Q: This site sets a mixed chemical problem. The target, a RelE/ParE family toxin of a type II toxin-antitoxin system from Bacteroidota, shows a helical surface crowded with acidic side chains, with oily and aromatic patches between them. A binder has to answer the charge and cover the grease at once. The binder here is an antibody Fv, with heavy chain HC and light chain LC, each numbered straight along the sequence shown.
Target sequence: MPLKYLLSREAEDDLLDAYDWYEQQRVGLGEEFLESMESARETILKNPETYRIRYKKRIRAFLVNRFPYLILYILENETVNVVAIFHTSRNPRILIKRFGK
Starting HC and LC sequences: VH: QVQLVESGGNVVQPGRSLRLSCTASGFSFRLYGMHWVRQAPDKGLEWVAIIKLNESRKFYADSVKGRFTISRDNSKDTLYLQMNSLRAEDTAVYYCAKASFLAGGHGSMDVWGQGTTVTVSS VL: DIQMTQSPSTLSASVGDRVTITCRASQSINNKLAWYQQKPGKAPKLLIYKASNLESGVPSRFSGSGSGTEFTLTISGLQPDDFATYYCQQYYSYVTFGQGTKVEIK

Co-folded model of the target and the binder:
Amino acid sequence: MPLKYLLSREAEDDLLDAYDWYEQQRVGLGEEFLESMESARETILKNPETYRIRYKKRIRAFLVNRFPYLILYILENETVNVVAIFHTSRNPRILIKRFGK
Amino acid sequence: QVQLVESGGNVVQPGRSLRLSCTASGFSFRLYGMHWVRQAPDKGLEWVAIIKLNESRKFYADSVKGRFTISRDNSKDTLYLQMNSLRAEDTAVYYCAKASFLAGGHGSMDVWGQGTTVTVSS
Amino acid sequence: DIQMTQSPSTLSASVGDRVTITCRASQSINNKLAWYQQKPGKAPKLLIYKASNLESGVPSRFSGSGSGTEFTLTISGLQPDDFATYYCQQYYSYVTFGQGTKVEIK
Repeated sequence: MPLKYLLSREAEDDLLDAYDWYEQQRVGLGEEFLESMESARETILKNPETYRIRYKKRIRAFLVNRFPYLILYILENETVNVVAIFHTSRNPRILIKRFGK
Repeated sequence: QVQLVESGGNVVQPGRSLRLSCTASGFSFRLYGMHWVRQAPDKGLEWVAIIKLNESRKFYADSVKGRFTISRDNSKDTLYLQMNSLRAEDTAVYYCAKASFLAGGHGSMDVWGQGTTVTVSS
Repeated sequence: DIQMTQSPSTLSASVGDRVTITCRASQSINNKLAWYQQKPGKAPKLLIYKASNLESGVPSRFSGSGSGTEFTLTISGLQPDDFATYYCQQYYSYVTFGQGTKVEIK
């Protein structure tokens, strides 16, 4: 069965915020960011268990190529659930509410 | 299920205006670029316009530039096409289509509506 | 503007035949090419994206190949459901469709 790739509402907000920010820096840069996000999705779906669990014993992190972002996801029931798309220079404790206990 | 439903097609005289709508359901509308594609009777497919995730990023075929405006309302999961100064050659079935993947490019189109018919005649 | 030229315009074939449709781009589009099937009165249906990737739910008798400027759609073992018009589409720069190839029953 093919793996599903789903973003939480909060991860959708993260993606759109980053897209808008890069478009404000240079027209077209947000589009390049989205292309890197799609390449990351393809890479994760190919080998979703390869990337190390980094938070709360179940959240894996993928470092995006070219852009200083992590994709934070949980692999459960044949689904990659993206819980955050997070700038690498920010403190991940900001995301405590999302990760749960 | 993923669905796109167009509406607003009509019979109008040349020089008039018409607004098409496309309502989306079953997917996160705000994450995808959206297209309009038209097909004149017994003719091939002609791309009309795309609107990207950022509403200010809009692109048009030369044949409609300056006359048509693509827009979206992400709070209503709805895509629009405002068609002004309509001409006989604008007569076609108009489809809305969802770009595949969260790609930044113009994308392939994995979900299409069934189309709405616009006829421009005297 | 990237022009997409399909050949042939019309093709007659029998059930079971192997059918090949070609699409030529006026400049390199890397692998940014899609193929669509359309039946009369219906919306187009995506078959192939990225030149060779089969869309979910599309029969495996459909395959795509090519890169750069030359692309092919192949139907191996034509079925009655496959009589339709086929379009290629580039999405490297804006969007352009080929003129279409009508596949008719012999």
How does the starting design meet that surface?

A: Mostly with basic residues around a small oily centre. HC R30 forms salt bridges with the target's E12 and D13, HC K52 with E31, HC R57 with E23, and LC K50 with E42. HC L31 and L53 cover parts of L16, Y19 and L34, while HC F101 rests against E38. The structures and binding effects discussed here are plausible, but all are computed, not measured.

Q: The first variant carries A103S, in the middle of CDR-H3. What does a small polar group do there?

A: It is predicted to improve binding, so A103S joins the baseline. A103 only grazes the target's L34, and S103 grazes E31 as well. The larger changes are next door: HC F101 moves from E38 to Y5, and HC L102 gains contact with L15 and M37. The benefit probably comes through these neighbours more than through the serine itself.

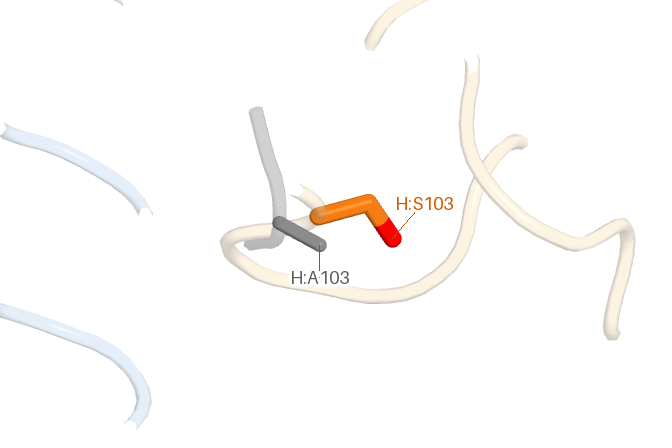
HC A103S, with the old side chain in gray and the new one in orange; no target residue, which would be blue, is close enough to be drawn. Throughout, dashed lines are the polar contacts of just the one model drawn; the text counts only contacts that most of the models share.

Q: Next come L102Y and G107S together, both in CDR-H3. Does a tyrosine suit position 102?

A: The predicted effect is negative, and the baseline stays as it was. L102 packs against the target's L15, M37, E38 and R41; Y102 keeps L15, adds L7 and L34, and loses the rest. HC F101 swaps Y5 for E38. Position 107 has no steady contact before or after. Perhaps two bulky aromatics side by side compete for space, but the pair of mutations is not separated here.

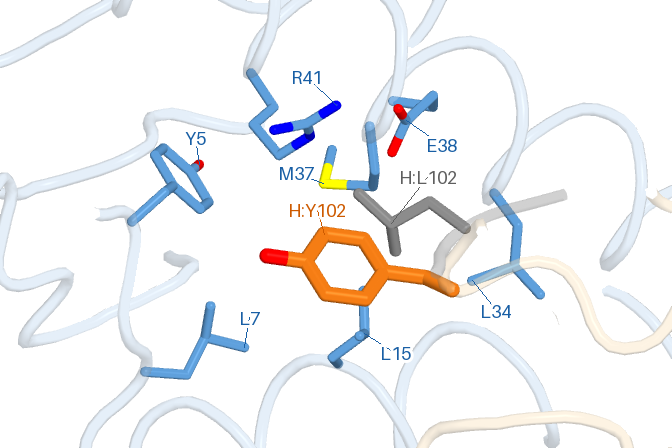
HC L102Y beside the target's Y5, L7, L15, L34, M37, E38 and R41.

Q: Another variant joins R57N in CDR-H2 to F101L in CDR-H3. How does it fare?

A: This one is predicted to weaken binding, so it is set aside. R57 has a salt bridge with the target's E23, whereas N57 only brushes Y19 and E23. F101 packs on Y5, L7 and R41, and L101 holds no steady contact. Lost charge and lost aromatic surface could both contribute; this variant cannot apportion the harm.

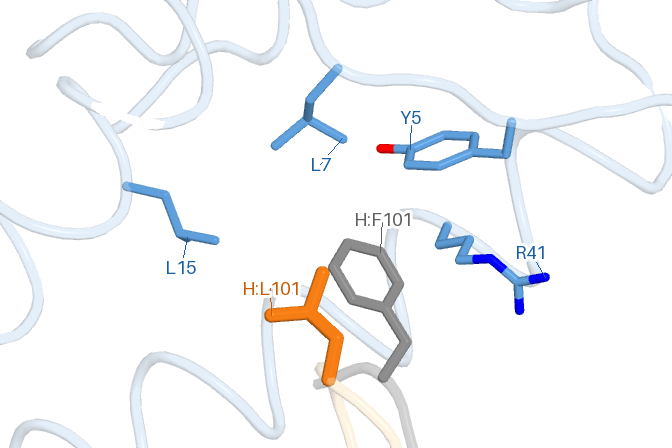
HC F101L beside the target's Y5, L7, L15 and R41.

Q: What if F101L is made alone?

A: Alone, it is still predicted to impair binding, and the baseline keeps F101. The contacts with the target's Y5, L7 and R41 give way to a slight touch on E38, and LC K50 loses its salt bridge with E38. With L102 as its neighbour, a leucine here probably leaves too little aromatic surface against the target.

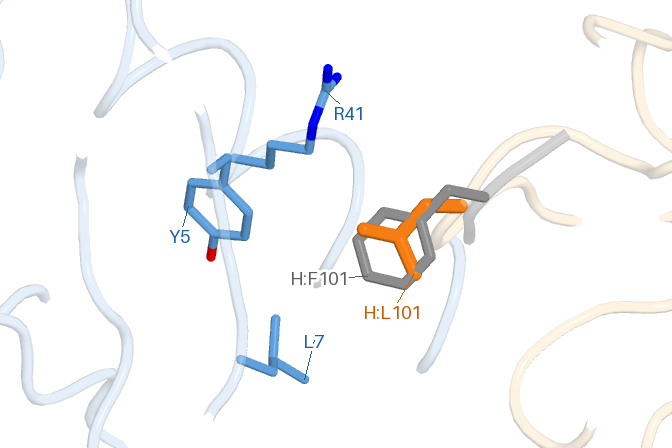
HC F101L beside the target's Y5, L7 and R41.

Q: Consider S56N in CDR-H2 with S100P and L102Y in CDR-H3, while F101 stays. Is this a better setting for the tyrosine?

A: No, the mutations are together predicted to be harmful, and the baseline does not change. Y102 keeps the target's M37, E38 and R41 but gives up L15. Positions 56 and 100 have no steady contact in either version. Crowding between F101 and Y102 is again a possible reason, though the contacts do not settle which mutation is responsible.

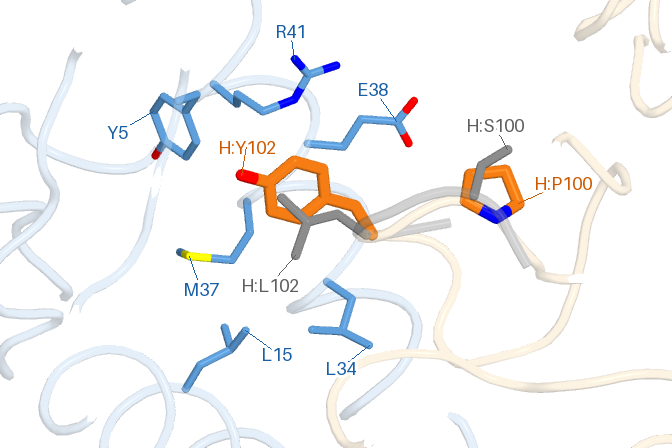
HC L102Y and S100P near the target's Y5, L15, L34, M37, E38 and R41.

Q: R30F replaces a basic residue in CDR-H1 with an aromatic one. What follows?

A: Binding is predicted to be impaired severely, and R30 stays in the baseline. R30 bridges to the target's E12 and D13 and packs on L16, despite having the like-charged R9 close by. With F30, the model can no longer place the binder reliably, so there are no new contacts to interpret. The likely reason is charge: phenylalanine cannot pair with the two acids.

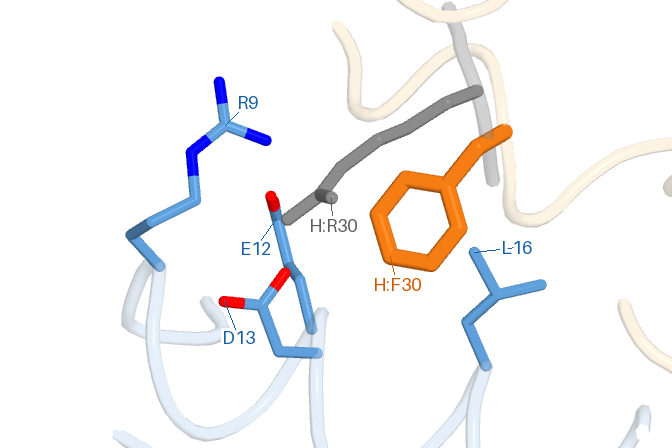
HC R30F near the target's R9, E12, D13 and L16.

Q: H106N changes a CDR-H3 residue that does not steadily touch the target. Is it neutral?

A: It is predicted to weaken binding, and H106 is kept. N106 makes no steady contact either. What disappears lies elsewhere: HC L102 no longer packs on the target's R41, and LC K50 loses its salt bridge with E38. An indirect effect through the loop is possible, but the contacts do not show how it would arise.

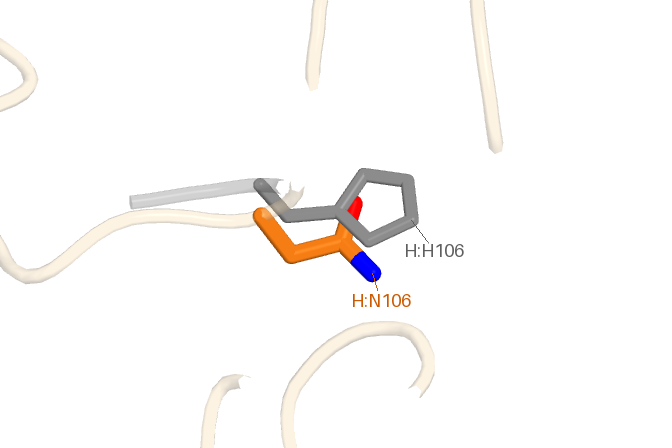
HC H106N, with no target residue close enough to be drawn.

Q: Now R57I, F101L and S103D are combined, one in CDR-H2 and two in CDR-H3. What is the prediction?

A: The predicted effect is negative, and the baseline holds. I57 only grazes the target's Y19 in place of the salt bridge with E23, L101 only grazes L34, and D103 has no steady contact. HC L102 also loses L15 and R41, and LC K50 loses E38. The side chain of HC R30 gains an H-bond to the backbone of R9. F101L is already harmful alone; an acid at 103 probably adds little on so acidic a surface, but its own effect is not isolated.

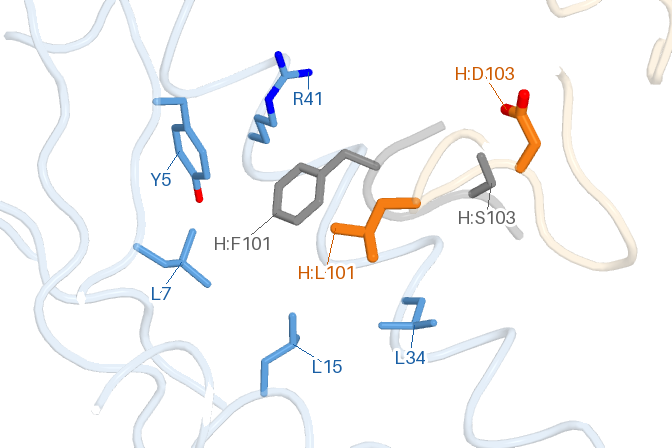
HC F101L and S103D near the target's Y5, L7, L15, L34 and R41.

Q: S100P, F101L and L102Y rebuild three consecutive CDR-H3 positions. Does the combination behave differently?

A: It does: the trio is predicted to strengthen binding, and all three mutations enter the baseline. L101 packs on the target's Y5 alone, a smaller footprint than F101 had. Y102 keeps L102's contacts with L15, M37, E38 and R41, adds packing on Y5 and L34, and forms an H-bond to Y5. A smaller residue at 101 may make room for the tyrosine's ring and polar group. P100 touches nothing steadily, so its share is unknown.

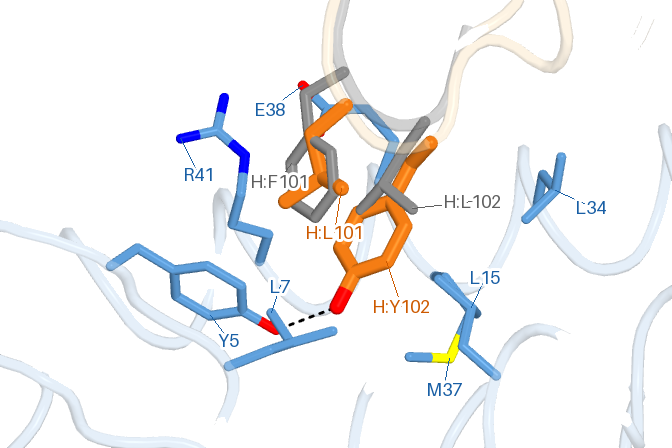
HC L102Y and F101L beside the target's Y5, L7, L15, L34, M37, E38 and R41.

Q: From this new baseline, Y102S and G104S put two small polar residues in CDR-H3. Can serine replace the tyrosine?

A: The pair is predicted to be harmful, so Y102 and G104 remain. S102 keeps only the contact with the target's E38 and loses the H-bond to Y5. S104 grazes E31 and E35, where G104 grazes E31 and L34. HC L53 and L101 gain L34, but L101 leaves Y5. Serine is probably too small to cover what the tyrosine covers, though G104S may also contribute.

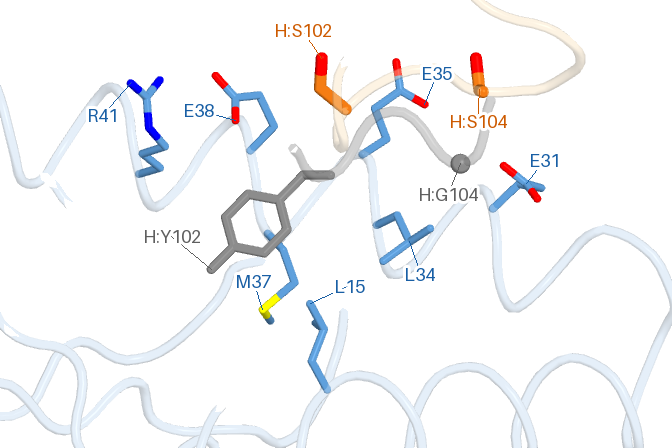
HC Y102S and G104S near the target's L15, E31, L34, E35, M37, E38 and R41.

Q: S56N in CDR-H2 and G107S in CDR-H3 appear together this time. Neither site steadily touches the target, so does anything change?

A: Yes, binding is predicted to improve, and both mutations are carried forward. The new residues still make no steady contact. Nearby, though, the HC N54 backbone gains an H-bond to the target's Y19, N54 also H-bonds to E23, and HC L53 packs on L34. R57 loses its salt bridge with E23. The help is probably indirect, and it cannot be assigned to either mutation.

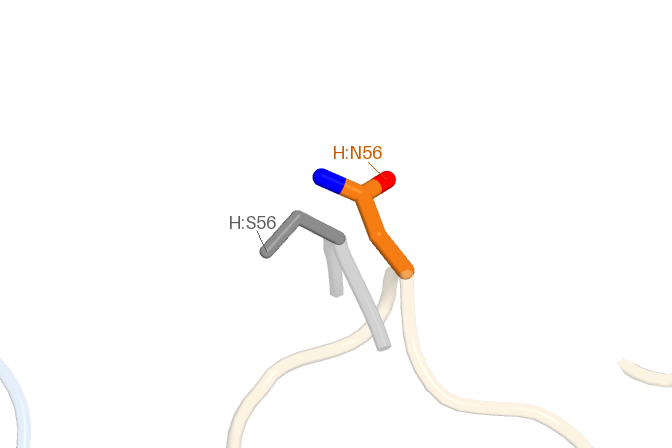
HC S56N, with no target residue close enough to be drawn.

Q: Three CDRs change in the next variant: L31Y in H1, L53M in H2 and S103R in H3. Do larger or more polar side chains gain ground?

A: They are predicted to be very harmful together, and the baseline is unchanged. Y31 adds packing on the target's D13 and an H-bond to it, and R103 gains a salt bridge with E38. M53, however, trades Y19 and L34 for L16. HC R30 loses D13 and L16, and N54 loses its backbone H-bond to Y19. HC R57 regains E23 and Y102 gains L7. Disturbing R30's charge pairing may outweigh the new contacts, but no single mutation can be blamed.

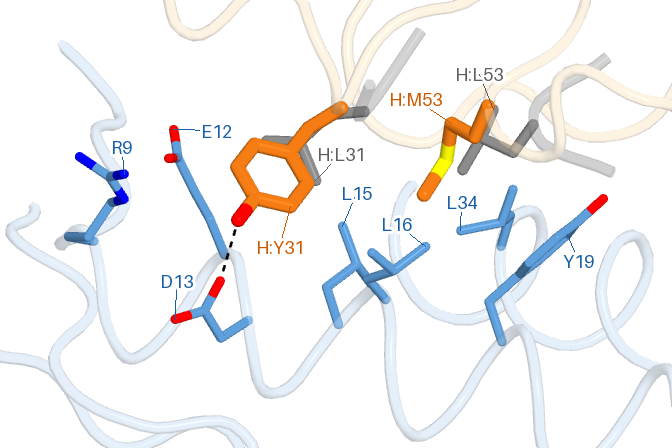
HC L31Y and L53M near the target's R9, E12, D13, L15, L16, Y19 and L34.

Q: Y102G removes the side chain at 102 altogether. How much depends on it?

A: A great deal, it seems: binding is predicted to weaken greatly, and Y102 stays. Its H-bond to the target's Y5 and its packing on Y5, L15, M37, E38 and R41 shrink to light touches on L34, E35 and E38. Salt bridges from HC R30 to E12 and R57 to E23 appear, as does K52 packing on E31, while N54 loses Y19 and E23. Added charge pairs evidently do not make up for the missing aromatic side chain in the prediction.

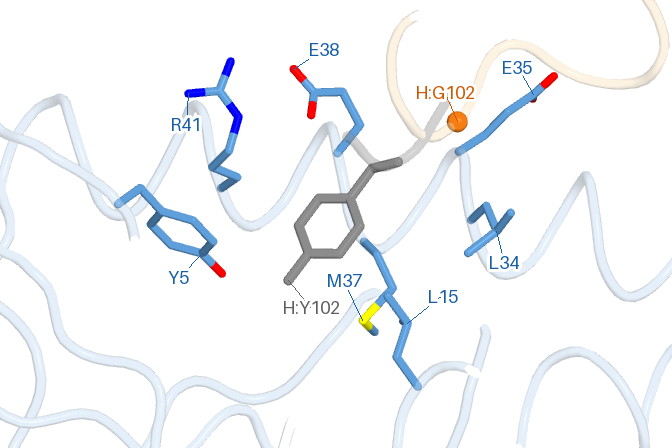
HC Y102G near the target's Y5, L15, L34, E35, M37, E38 and R41.

Q: L101P, Y102G and S103V alter three neighbours in CDR-H3. What does the model expect?

A: A large loss: the predicted effect is strongly negative, and the baseline stands. P101 gives up the target's Y5 for a graze on E38, G102 keeps only light touches, and V103 grazes E35 instead of E31 and L34. HC R30 gains E12 and R57 gains E23, but N54 loses E23 and LC K50 loses E38. Losing the tyrosine probably accounts for much of this, since Y102G is very harmful alone; the other two remain unresolved.

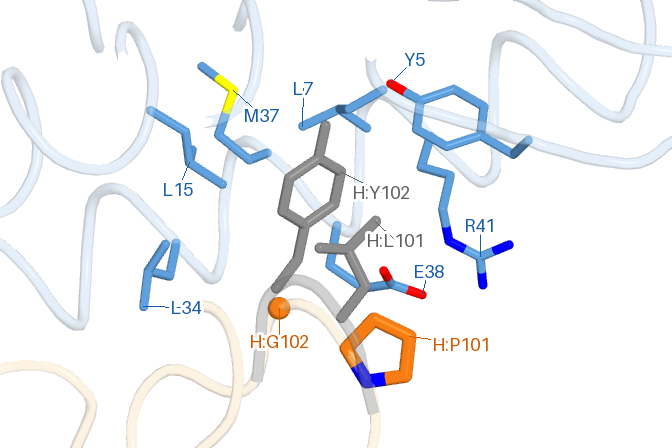
HC Y102G and L101P near the target's Y5, L7, L15, L34, M37, E38 and R41.

Q: K52N in CDR-H2 comes with Y102W in CDR-H3. Is a larger aromatic an advantage?

A: Not in this pairing, which is predicted to impair binding badly, so neither mutation is kept. N52 exchanges the salt bridge with the target's E31 for an H-bond to Y19. W102 retains the packing and adds L7 and L34, but lacks the H-bond to Y5. HC L101 leaves Y5, and N54 trades Y19 and E23 for D20. R30 gains E12. Lost charge at 52 and lost polarity at 102 are both plausible causes.

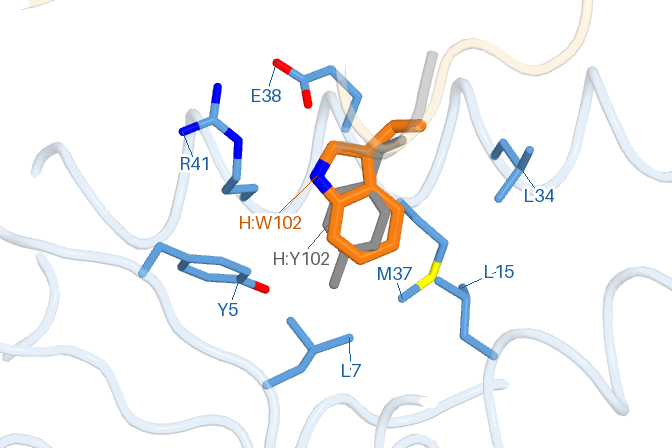
HC Y102W near the target's Y5, L7, L15, L34, M37, E38 and R41.

Q: L101F restores the aromatic at 101, now beside Y102, and K50R changes the LC's basic residue in CDR-L2. What happens?

A: Binding is predicted to be much weaker, and L101 and LC K50 both stay. F101 swaps the target's Y5 for L15, M37 and E38. LC R50 keeps the salt bridge with E42 but loses E38. HC N54 loses Y19 and E23, and R57 loses V27, although R30 gains E12 and R57 gains E23. Crowding between F101 and Y102 would fit, but K50R's part is unknown.

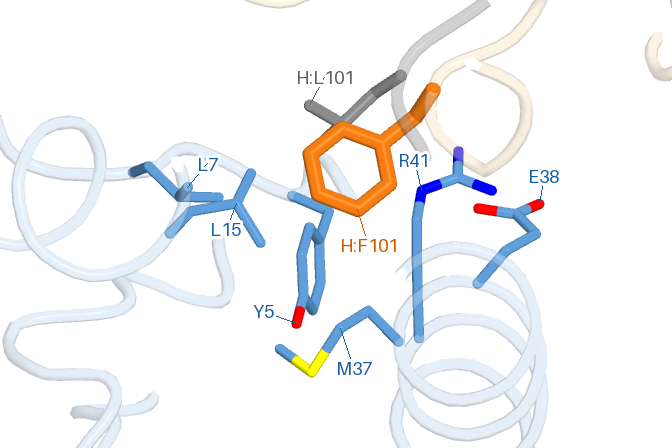
HC L101F near the target's Y5, L7, L15, M37, E38 and R41.

Q: And Y102W on its own?

A: It is predicted to be very harmful even alone, and the baseline keeps Y102. W102 holds every packing contact of the tyrosine and adds the target's L7, yet the H-bond to Y5 is gone. HC N54 loses E23 and LC K50 loses E38, while R30 gains E12 and R57 gains E23. Tryptophan's extra bulk and the missing polar contact are the likely problems.

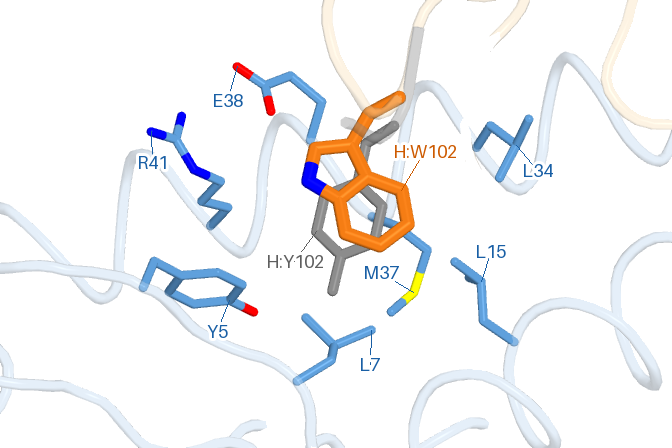
HC Y102W near the target's Y5, L7, L15, L34, M37, E38 and R41.

Q: Which design is the overall best, then?

A: The baseline with S56N, S100P, F101L, L102Y, A103S and G107S, all in HC. It is predicted to bind far better than the start, and its modelled interface is confident.
Final HC and LC sequences: VH: QVQLVESGGNVVQPGRSLRLSCTASGFSFRLYGMHWVRQAPDKGLEWVAIIKLNENRKFYADSVKGRFTISRDNSKDTLYLQMNSLRAEDTAVYYCAKAPLYSGGHSSMDVWGQGTTVTVSS VL: DIQMTQSPSTLSASVGDRVTITCRASQSINNKLAWYQQKPGKAPKLLIYKASNLESGVPSRFSGSGSGTEFTLTISGLQPDDFATYYCQQYYSYVTFGQGTKVEIK

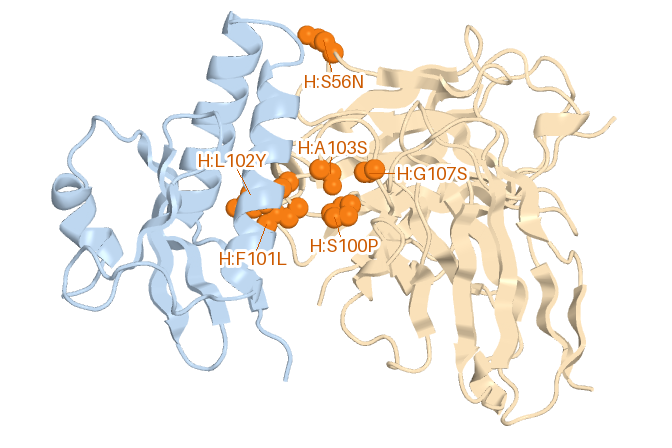
The whole final complex, with the target in pale blue, the binder in pale orange and the side chains that differ from the start as orange spheres.

Q: What does this target want from a binder?

A: The predictions favor an aromatic residue with a polar group at HC 102, reaching Y5, L15, M37, E38 and R41. Glycine and tryptophan are each very harmful there alone, and serine does poorly alongside G104S. The tyrosine succeeds only with the smaller L101 beside it; with F101 it fails, and L101 beside L102 fails too. These two positions are best designed as a pair.

Basic side chains suit the acidic rim. HC R30 is the clearest case, facing D13 and E12, and phenylalanine there is to be avoided. HC K52 facing E31 and LC K50 facing E38 and E42 look worth keeping, though their replacements were only tried alongside other mutations. More salt bridges do not guarantee a better prediction: R57 gives up E23 in the best design, where N54 contacts it instead.

HC L31 and L53 supply oily cover for L16, Y19 and L34, and the one variant changing both does badly, with S103R also present. At 103, a small serine is favored over alanine; aspartate, arginine and valine appear only in losing combinations. Positions without direct contact still deserve care: H106N is harmful, while S56N with G107S helps in one setting, and each sits in a losing combination in another.